The starting design is an antibody Fv that lies across the helices of a DUF465 domain-containing protein from Pseudomonadota. Every structure and outcome here is a computed prediction, and none comes from an assay.

Target: MRDKIDTECFREYAKLRELRINHRDLDDLIDRLSHDPLVDQLRIRRLKKRRLILKDMITRLESDIIPDLDA

Starting design: VH: QVQLVQSGAEVKKPGSSVKVSCKASGGRSFVALYGWVRQAPGQGLEWVGSVISLIDKTNYARKFQGRVTITADKSSNIAYMELTSLRFEDTAVYYCARPDPGDSPNIYEYLDHDYNVWGQGTTVTVSS VL: QSALTQPPSASGSPGQSVTISCTGTYNDDDDDSDFSWYQQHAGKVPKLMIFEVSERPSGVPDRFSGSKSGNTASLTVSGLQAEDEADYYCSSENLDKSTFVFGGGTKLTVL

The predicted pose of the binder on its target:
């Protein structure tokens, strides 16, 4: 019972790590493209919307994973 | 490759409700976006709405606001669309659809409305 | 109303090129819409042909191309073949307002 619960928590942390890596990589891409005057601005706006959604996913998963520390 | 399998055909009376399910297999589940698109007989495609499963973020076409509820069960990889107060003009095939960018490491490509995977469709007939 | 306008029909002979237009009704300084195109043969589910204005999914031939000028998207089918006869729908997502809509569809006939 306890080992099954710990395995599920580990899987959730792995998802969170993947989301955080993706968010960081996307953030770096947006920064690089924003300094390129030839880049299509629609592409940058698409990426910024995606970054916002990733942030929301990270926040939701952080809220779901963080255990009740009062126990 | 992701596959979407929808629930079976429904015959409903006006004023009732219908809930269509869409089960995904073979793809990523926790980052999925599911869209719902309908097509009345002899008519074009009409977007109903979407849900991003992890955050329960929904968007509905204005026409359906107040009558549609789109949900997703992250643990079972099933999305649902419920349409209430059915009318004769709600008779249509209802499709679920989602993006599947294949082997991409970029999670955000799963979150666009680029519907390249479609369910088989669920016929909903509203008749008295 | 947020709507996408397409011609109801288009036609061409085998080997020719046909362009289908799709014009949005939103006009906003920051309202660049992201356009996609779907093909639907009679009795089949739709197939994504173009996304992000001009990108082709894997498996879509390069004779299908997309472009945009202002709020008008265009799908060009070159080297027209009999199997290209289908209904074509554009779609648009407004990135700021999170709205999504399909056009009314264009029936492409191959003569």
């Amino acid at each position: 019972m306890r080992d099954k619960i710990d395995t599920e928590c580990f899987r959730e942390y792995a998802k969170l790590r993947e989301l955080r890596i993706n968010h960081r990589d996307l953030d770096d891409l947006i920064d690089r493209l924003s300094h390129d005057p030839l880049v299509d601005q629609l592409r940058i706006r698409r990426l910024k919307k995606r970054r916002l959604i990733l942030k929301d996913m990270i926040t939701r998963l952080e809220s779901d994973i963080i255990p009740d520390l009062d126990a | 490759q992701v596959q979407l399998v929808q629930s079976g055909a429904e015959v409903k009376k006006p004023g009732s409700s219908v809930k269509v399910s869409c089960k995904a297999s073979g793809g990523r589940s926790f980052v999925a976006l599911y869209g719902w698109v309908r097509q009345a007989p002899g008519q074009g495609l009409e977007w109903v709405g979407s849900v991003i499963s992890l955050i329960d973020k929904t968007n509905y076409a204005r026409k359906f606001q107040g009558r549609v509820t789109i949900t997703a069960d992250k643990s079972s990889n099933i999305a649902y669309m419920e349409l209430t107060s059915l009318r004769f003009e709600d008779t249509a095939v209802y499709y679920c659809a989602r993006p599947d960018p294949g082997d991409s490491p970029n999670i955000y490509e799963y979150l666009d409305h680029d519907y390249n995977v479609w369910g088989q469709g669920t016929t909903v007939t509203v008749s008295s | 109303q947020s709507a996408l306008t397409q011609p109801p029909s288009a036609s061409g002979s085998p080997g020719q090129s046909v362009t289908i237009s799709c014009t949005g009704t939103y006009n906003d300084d920051d309202d660049d819409s992201d356009f996609s195109w779907y093909q639907q043969h009679a009795g089949k589910v739709p197939k994504l042909m173009i996304f992000e204005v001009s990108e082709r999914p894997s498996g879509v031939p390069d004779r299908f191309s997309g472009s945009k000028s202002g709020n008008t998207a265009s799908l060009t089918v070159s080297g027209l073949q009999a199997e290209d006869e289908a209904d074509y729908y554009c779609s648009s997502e407004n990135l700021d307002k999170s709205t999504f809509v399909f056009g009314g569809g264009t029936k492409l006939t191959v003569l």

Numbering is sequential along each chain. Heavy-chain Phe30, Val31, Leu54, Ile107, Tyr108 and Leu111 cover a largely hydrophobic surface that includes target Leu19, Leu26, Ile53, Leu54 and Met57. The light chain presents carboxylates to a basic stretch formed by target Arg45, Arg46, Lys49 and Arg50. Each variant is compared with the incumbent, the best design so far.

## Variant 1

Think of heavy-chain Ile55 to Trp with Asp112 to Ile as a large downgrade to predicted binding. Ile55 rests against target Asp56, Met57 and Arg60, while Asp112 pairs with target Arg50. The variant cannot be placed reliably, so its contacts are unknown. Crowding by the indole, loss of the salt bridge, or both could be responsible.

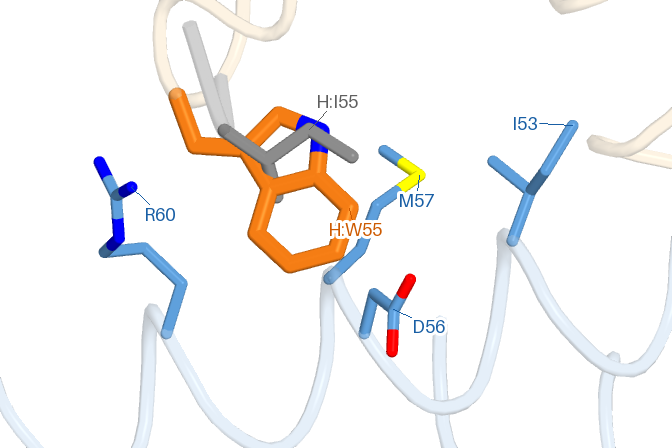
Heavy-chain Ile55 to Trp, overlaid on the earlier pose near target Asp56, Met57 and Arg60, with the old side chain gray, the new one orange and the target blue. Only one of the repeated predictions is pictured each time, with dashes for its possible hydrogen bonds; the text goes by what most predictions agree on, which may be fewer bonds.

## Variant 2

Heavy-chain Val31 to Ile with Tyr108 to Phe compromises predicted affinity. Position 31 touches target Met57 either way. Phe108 keeps target Leu26 and Arg50 but lets go of Leu47 and Leu54. Poorer packing may be the cost, although the added bulk at 31 cannot be excluded.

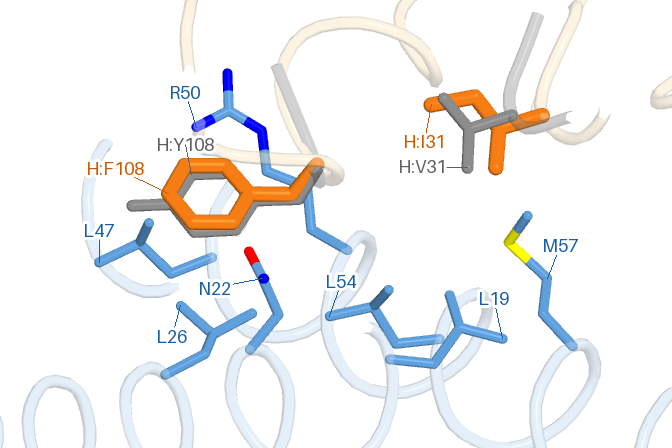
Heavy-chain Tyr108 to Phe and Val31 to Ile, with target Leu26, Leu47, Arg50, Leu54 and Met57.

## Variant 3

Heavy-chain Ile55 to Asp with Asp56 to Glu leaves predicted affinity about as it is, and the incumbent stays. Asp55 retains contact with target Met57 and the backbone hydrogen bond to Arg60, but Glu56 drops the Arg60 salt bridge. Heavy-chain Arg28 also parts from target Glu18, while heavy-chain Lys74 escapes the like charge of target Arg60. Losses and relief may offset each other.

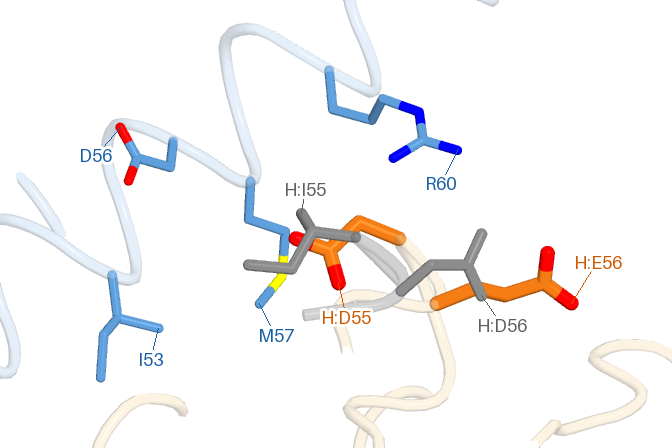
Heavy-chain Ile55 to Asp and Asp56 to Glu, with target Asp56, Met57 and Arg60.

## Variant 4

Think of heavy-chain Phe30 to Trp with Ser53 to Pro as a predicted upgrade to binding. Both are carried forward. Trp30 meets target Lys15 and Leu19, as Phe30 does, but its broader ring may cover them better. Position 53 has no lasting target contact before or after, though proline could stiffen CDR-H2. Neither substitution can take the credit alone.

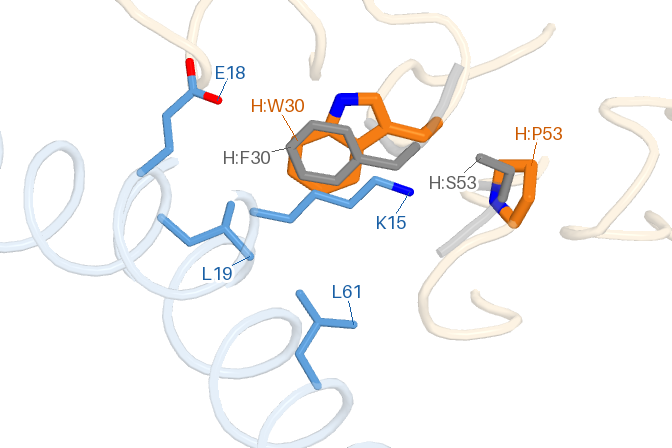
Heavy-chain Phe30 to Trp and Ser53 to Pro, with target Lys15, Glu18, Leu19 and Leu61.

## Variant 5

Heavy-chain Asn106 to Val with light-chain Glu52 to Ala is predicted to spare affinity, and the incumbent stands. Position 106 only grazes target Asn22 in either form. Ala52 surrenders salt bridges to target Arg46 and Arg50, while heavy-chain Tyr108 trades target Leu54 for Leu47. Other binder carboxylates may satisfy these arginines well enough.

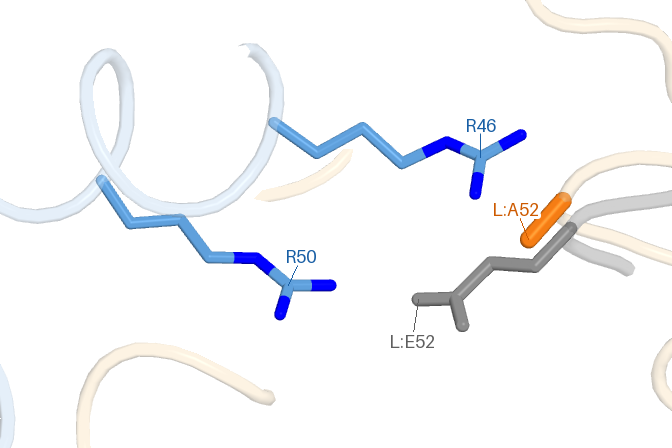
Light-chain Glu52 to Ala, with target Arg46 and Arg50.

## Variant 6

Heavy-chain Trp30 to Gln with light-chain Glu93 to Asp sharply weakens predicted affinity. Gln30 leaves target Lys15 and Leu19, and the shorter Asp93 no longer bridges to target Lys49. Heavy-chain Val31 and Leu111 also lose target Met57 and Leu54, respectively, which suggests a wider loosening of the hydrophobic interface.

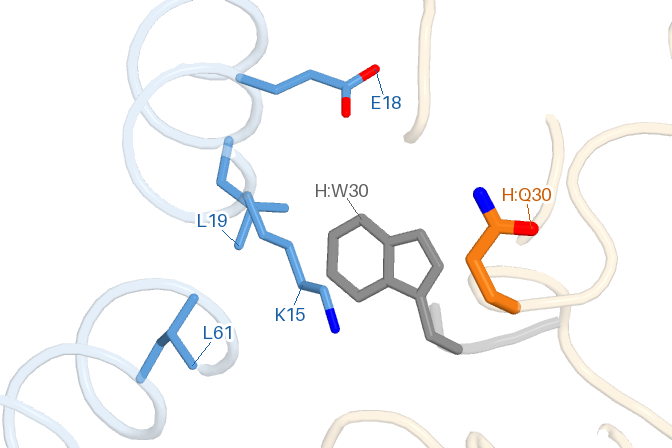
Heavy-chain Trp30 to Gln, with target Lys15, Glu18, Leu19 and Leu61.

## Variant 7

Think of heavy-chain Tyr108 to Phe with light-chain Asp32 to Asn as neutral for predicted binding. Neither is kept. Phe108 holds target Leu26 and Arg50 but loses Leu54, and Asn32 replaces a salt bridge to target Arg45 with a hydrogen bond. The tyrosine hydroxyl appears dispensable here, which casts some suspicion on Ile31 in variant 2.

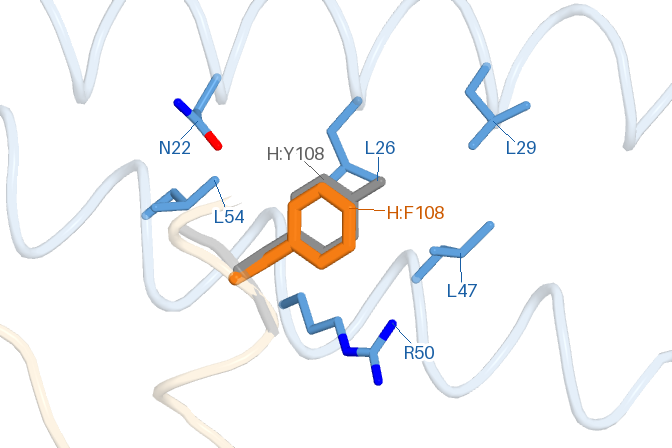
Heavy-chain Tyr108 to Phe, with target Leu26, Arg50 and Leu54.

## Variant 8

Heavy-chain Trp30 to Thr with light-chain Asp96 to Gly lowers predicted affinity. Thr30 merely brushes target Lys15 and abandons Leu19, and heavy-chain Leu111 again loses target Leu54. Position 96 has no persistent contact in either model, so the missing ring is the likelier cause.

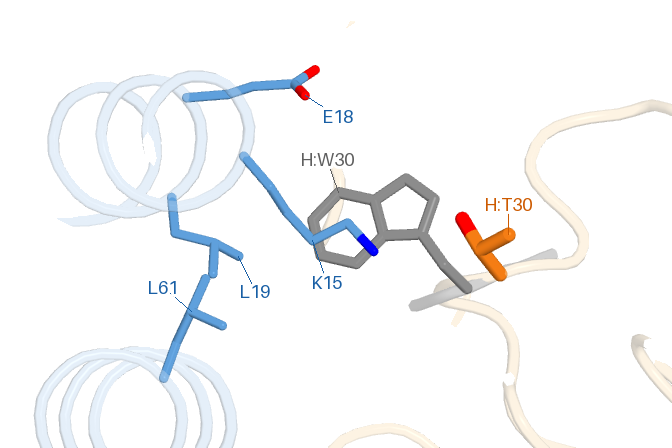
Heavy-chain Trp30 to Thr, with target Lys15, Glu18, Leu19 and Leu61.

## Variant 9

Heavy-chain Asn106 to Leu with light-chain Asp31 to His leaves predicted affinity much the same, so the incumbent remains. Leu106 stays at the margin of target Asn22. His31 loses a backbone hydrogen bond to target Arg45 that seems to contribute little.

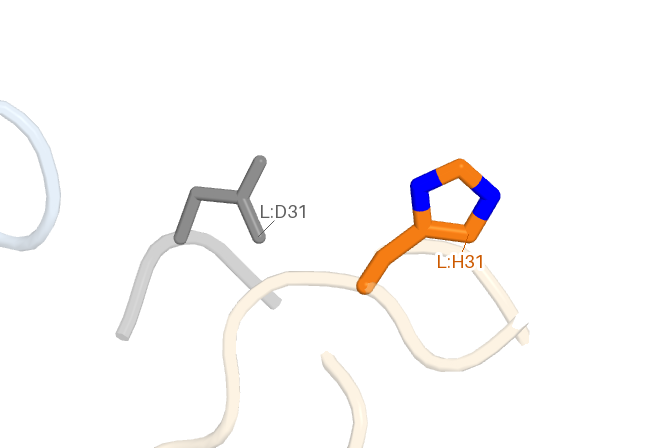
Light-chain Asp31 to His, with the old binder overlaid on the new pose and no target residue near enough to draw.

## Variant 10

Think of light-chain Asp31 to Asn with Glu52 to Gly as a neutral change in modelled binding. Neither is adopted. Asn31 retreats from its backbone hydrogen bond with target Arg45, and Gly52 gives up the salt bridges to target Arg46 and Arg50. Heavy-chain Tyr108 gains target Leu47. The light chain appears to have negative charge to spare.

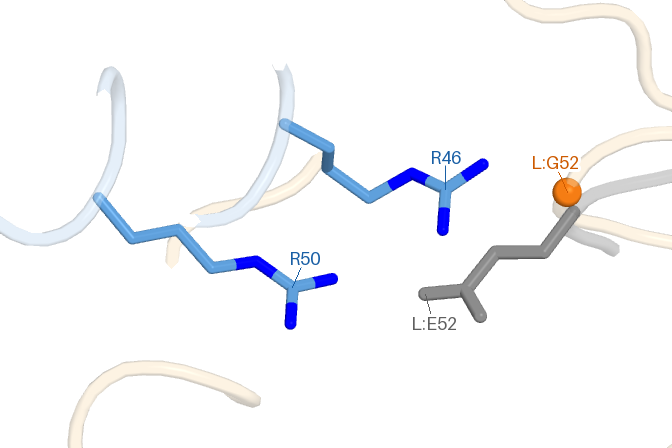
Light-chain Glu52 to Gly, with target Arg46 and Arg50.

## Variant 11

Heavy-chain Trp30 to Val with light-chain Glu52 to Arg compromises predicted affinity. Val30 scarcely reaches target Lys15 and misses Leu19, and heavy-chain Val31 loses target Met57. Arg52 still lies against target Arg46 but puts positive charge beside Arg50. Lost packing, repulsion or both apparently outweigh new light-chain hydrogen bonds to target Lys49.

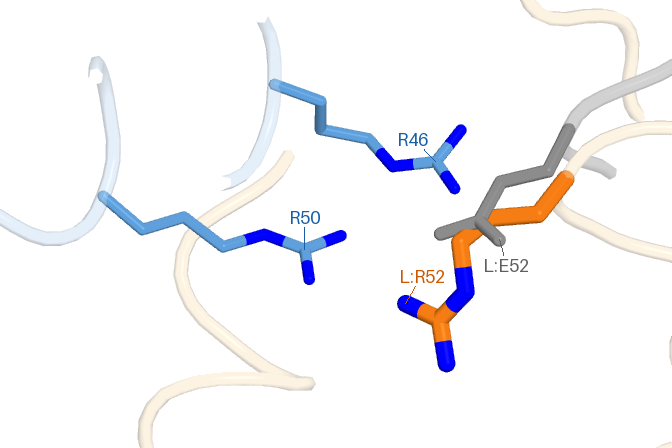
Light-chain Glu52 to Arg, with target Arg46 and Arg50.

## Variant 12

Heavy-chain Ile107 to Leu with light-chain Ser98 to Asp improves predicted affinity, and both enter the incumbent. Leu107 keeps target Glu18, Leu19 and Asn22, including the backbone hydrogen bond to Asn22, but releases Leu54. Heavy-chain Tyr108 gains target Leu47. Asp98 turns a glancing contact with target Lys49 into a salt bridge, a plausible source of the gain, although repacking may share in it.

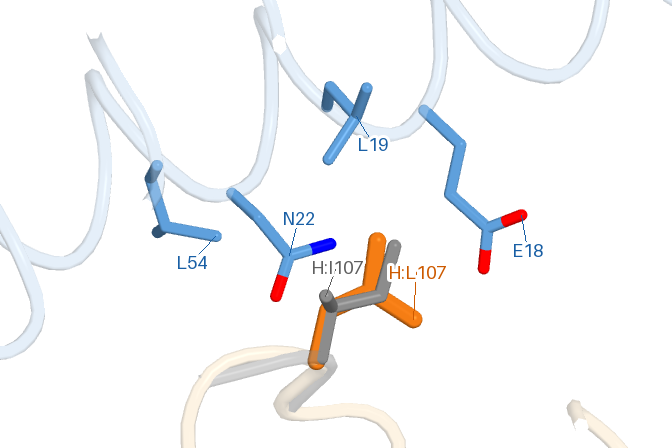
Heavy-chain Ile107 to Leu, with target Glu18, Leu19, Asn22 and Leu54.

## Variant 13

Think of heavy-chain Asn106 to Leu with Tyr115 to Phe as neutral for computed binding. The incumbent holds. Position 106 still only skims target Asn22, and neither ring at 115 engages the target, so the added hydrophobicity probably finds little to bury.

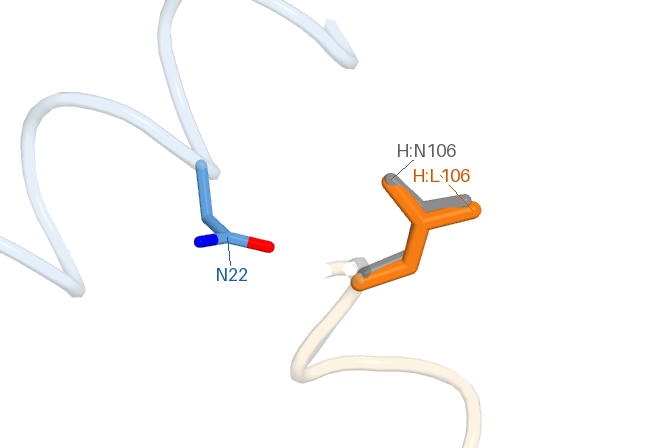
Heavy-chain Asn106 to Leu, with target Asn22.

## Variant 14

Heavy-chain Glu109 to Leu with light-chain Ser33 to Tyr spares predicted affinity without displacing the incumbent. Leu109 acquires only a faint contact with target Arg50, and Tyr33, like the serine, hardly meets target Leu42. Heavy-chain Tyr108 loses target Leu54 at no evident cost.

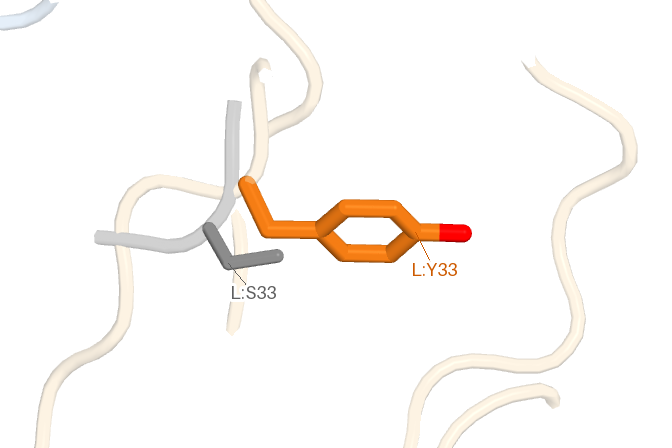
Light-chain Ser33 to Tyr, with no target residue close enough to show.

## Variant 15

Heavy-chain Tyr115 to Phe with light-chain Pro57 to Ala leaves expected affinity essentially unchanged, and neither is retained. Both positions lack sustained target contact before and after, which fits the flat response.

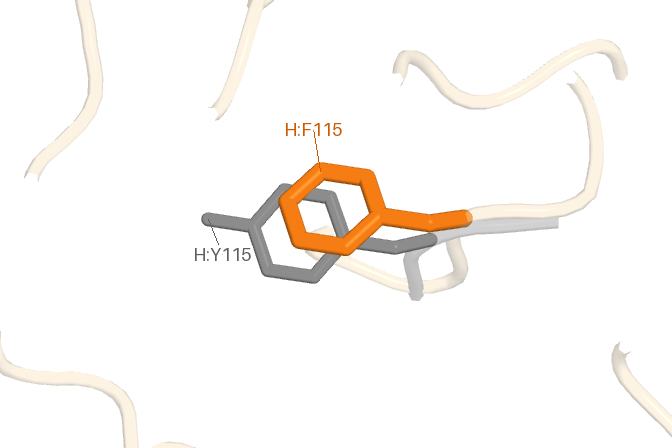
Heavy-chain Tyr115 to Phe, with no target residue within drawing range.

## Variant 16

Think of light-chain Glu52 to Asn with Leu95 to Val as neutral for predicted binding. The incumbent stays. Asn52 forfeits the salt bridges to target Arg46 and Arg50, and the shorter Val95 keeps target Arg46 but not Arg45. Light-chain Glu93 also loses target Lys49, perhaps tolerably because light-chain Asp98 can serve that lysine.

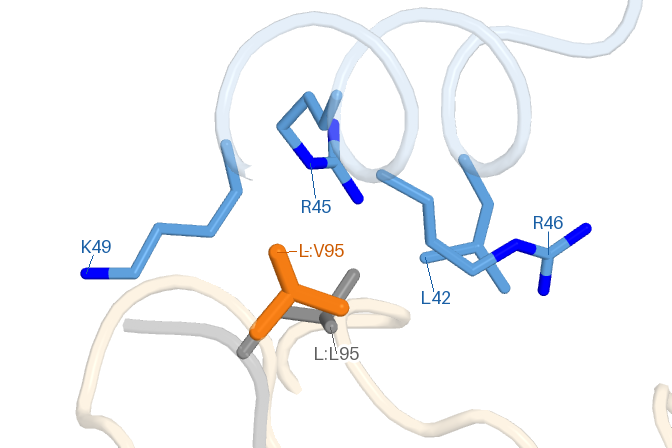
Light-chain Leu95 to Val, with target Leu42, Arg45, Arg46 and Lys49.

## The resulting design

The best design overall is variant 12, which carries heavy-chain Trp30, Pro53 and Leu107 with light-chain Asp98. It is predicted to bind far better than the start, through a confidently modelled interface.

Final design: VH: QVQLVQSGAEVKKPGSSVKVSCKASGGRSWVALYGWVRQAPGQGLEWVGSVIPLIDKTNYARKFQGRVTITADKSSNIAYMELTSLRFEDTAVYYCARPDPGDSPNLYEYLDHDYNVWGQGTTVTVSS VL: QSALTQPPSASGSPGQSVTISCTGTYNDDDDDSDFSWYQQHAGKVPKLMIFEVSERPSGVPDRFSGSKSGNTASLTVSGLQAEDEADYYCSSENLDKDTFVFGGGTKLTVL

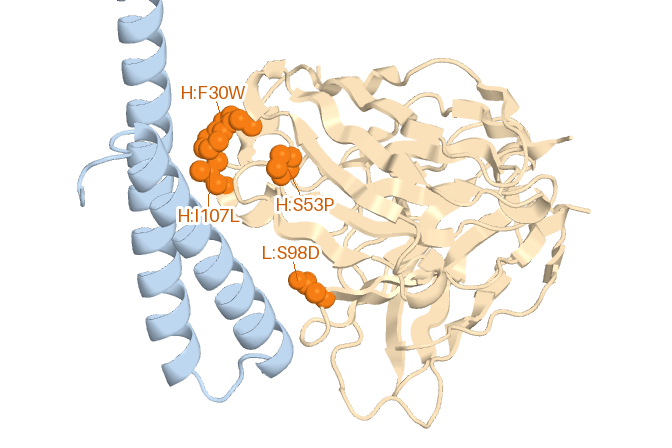
The final complex, with the target pale blue, the binder pale orange and the side chains that differ from the start as orange spheres.

## What the target asks of a binder

The predictions favor a large aromatic at heavy-chain 30, over target Lys15 and Leu19. Every variant with a smaller, nonaromatic residue there fares worse, though each carries a second substitution. The rest of the hydrophobic surface is served by aliphatic side chains at heavy-chain 31, 54, 107 and 111 and an aromatic ring at 108.

Along the basic stretch, the predictions favor carboxylates, notably light-chain Glu93 and Asp98 at target Lys49, with light-chain Asp34 at target Arg46 and heavy-chain Asp112 at target Arg50. Light-chain 31, 32 and 52 tolerate uncharged residues, and extra hydrophobicity at heavy-chain 106, 109 or 115 brings no predicted gain.

Besides shrinking heavy-chain 30, the changes to avoid, all judged in pairs, are positive charge at light-chain 52, isoleucine at heavy-chain 31 alongside Phe108, and a bulky ring at heavy-chain 55 combined with loss of the acid at 112.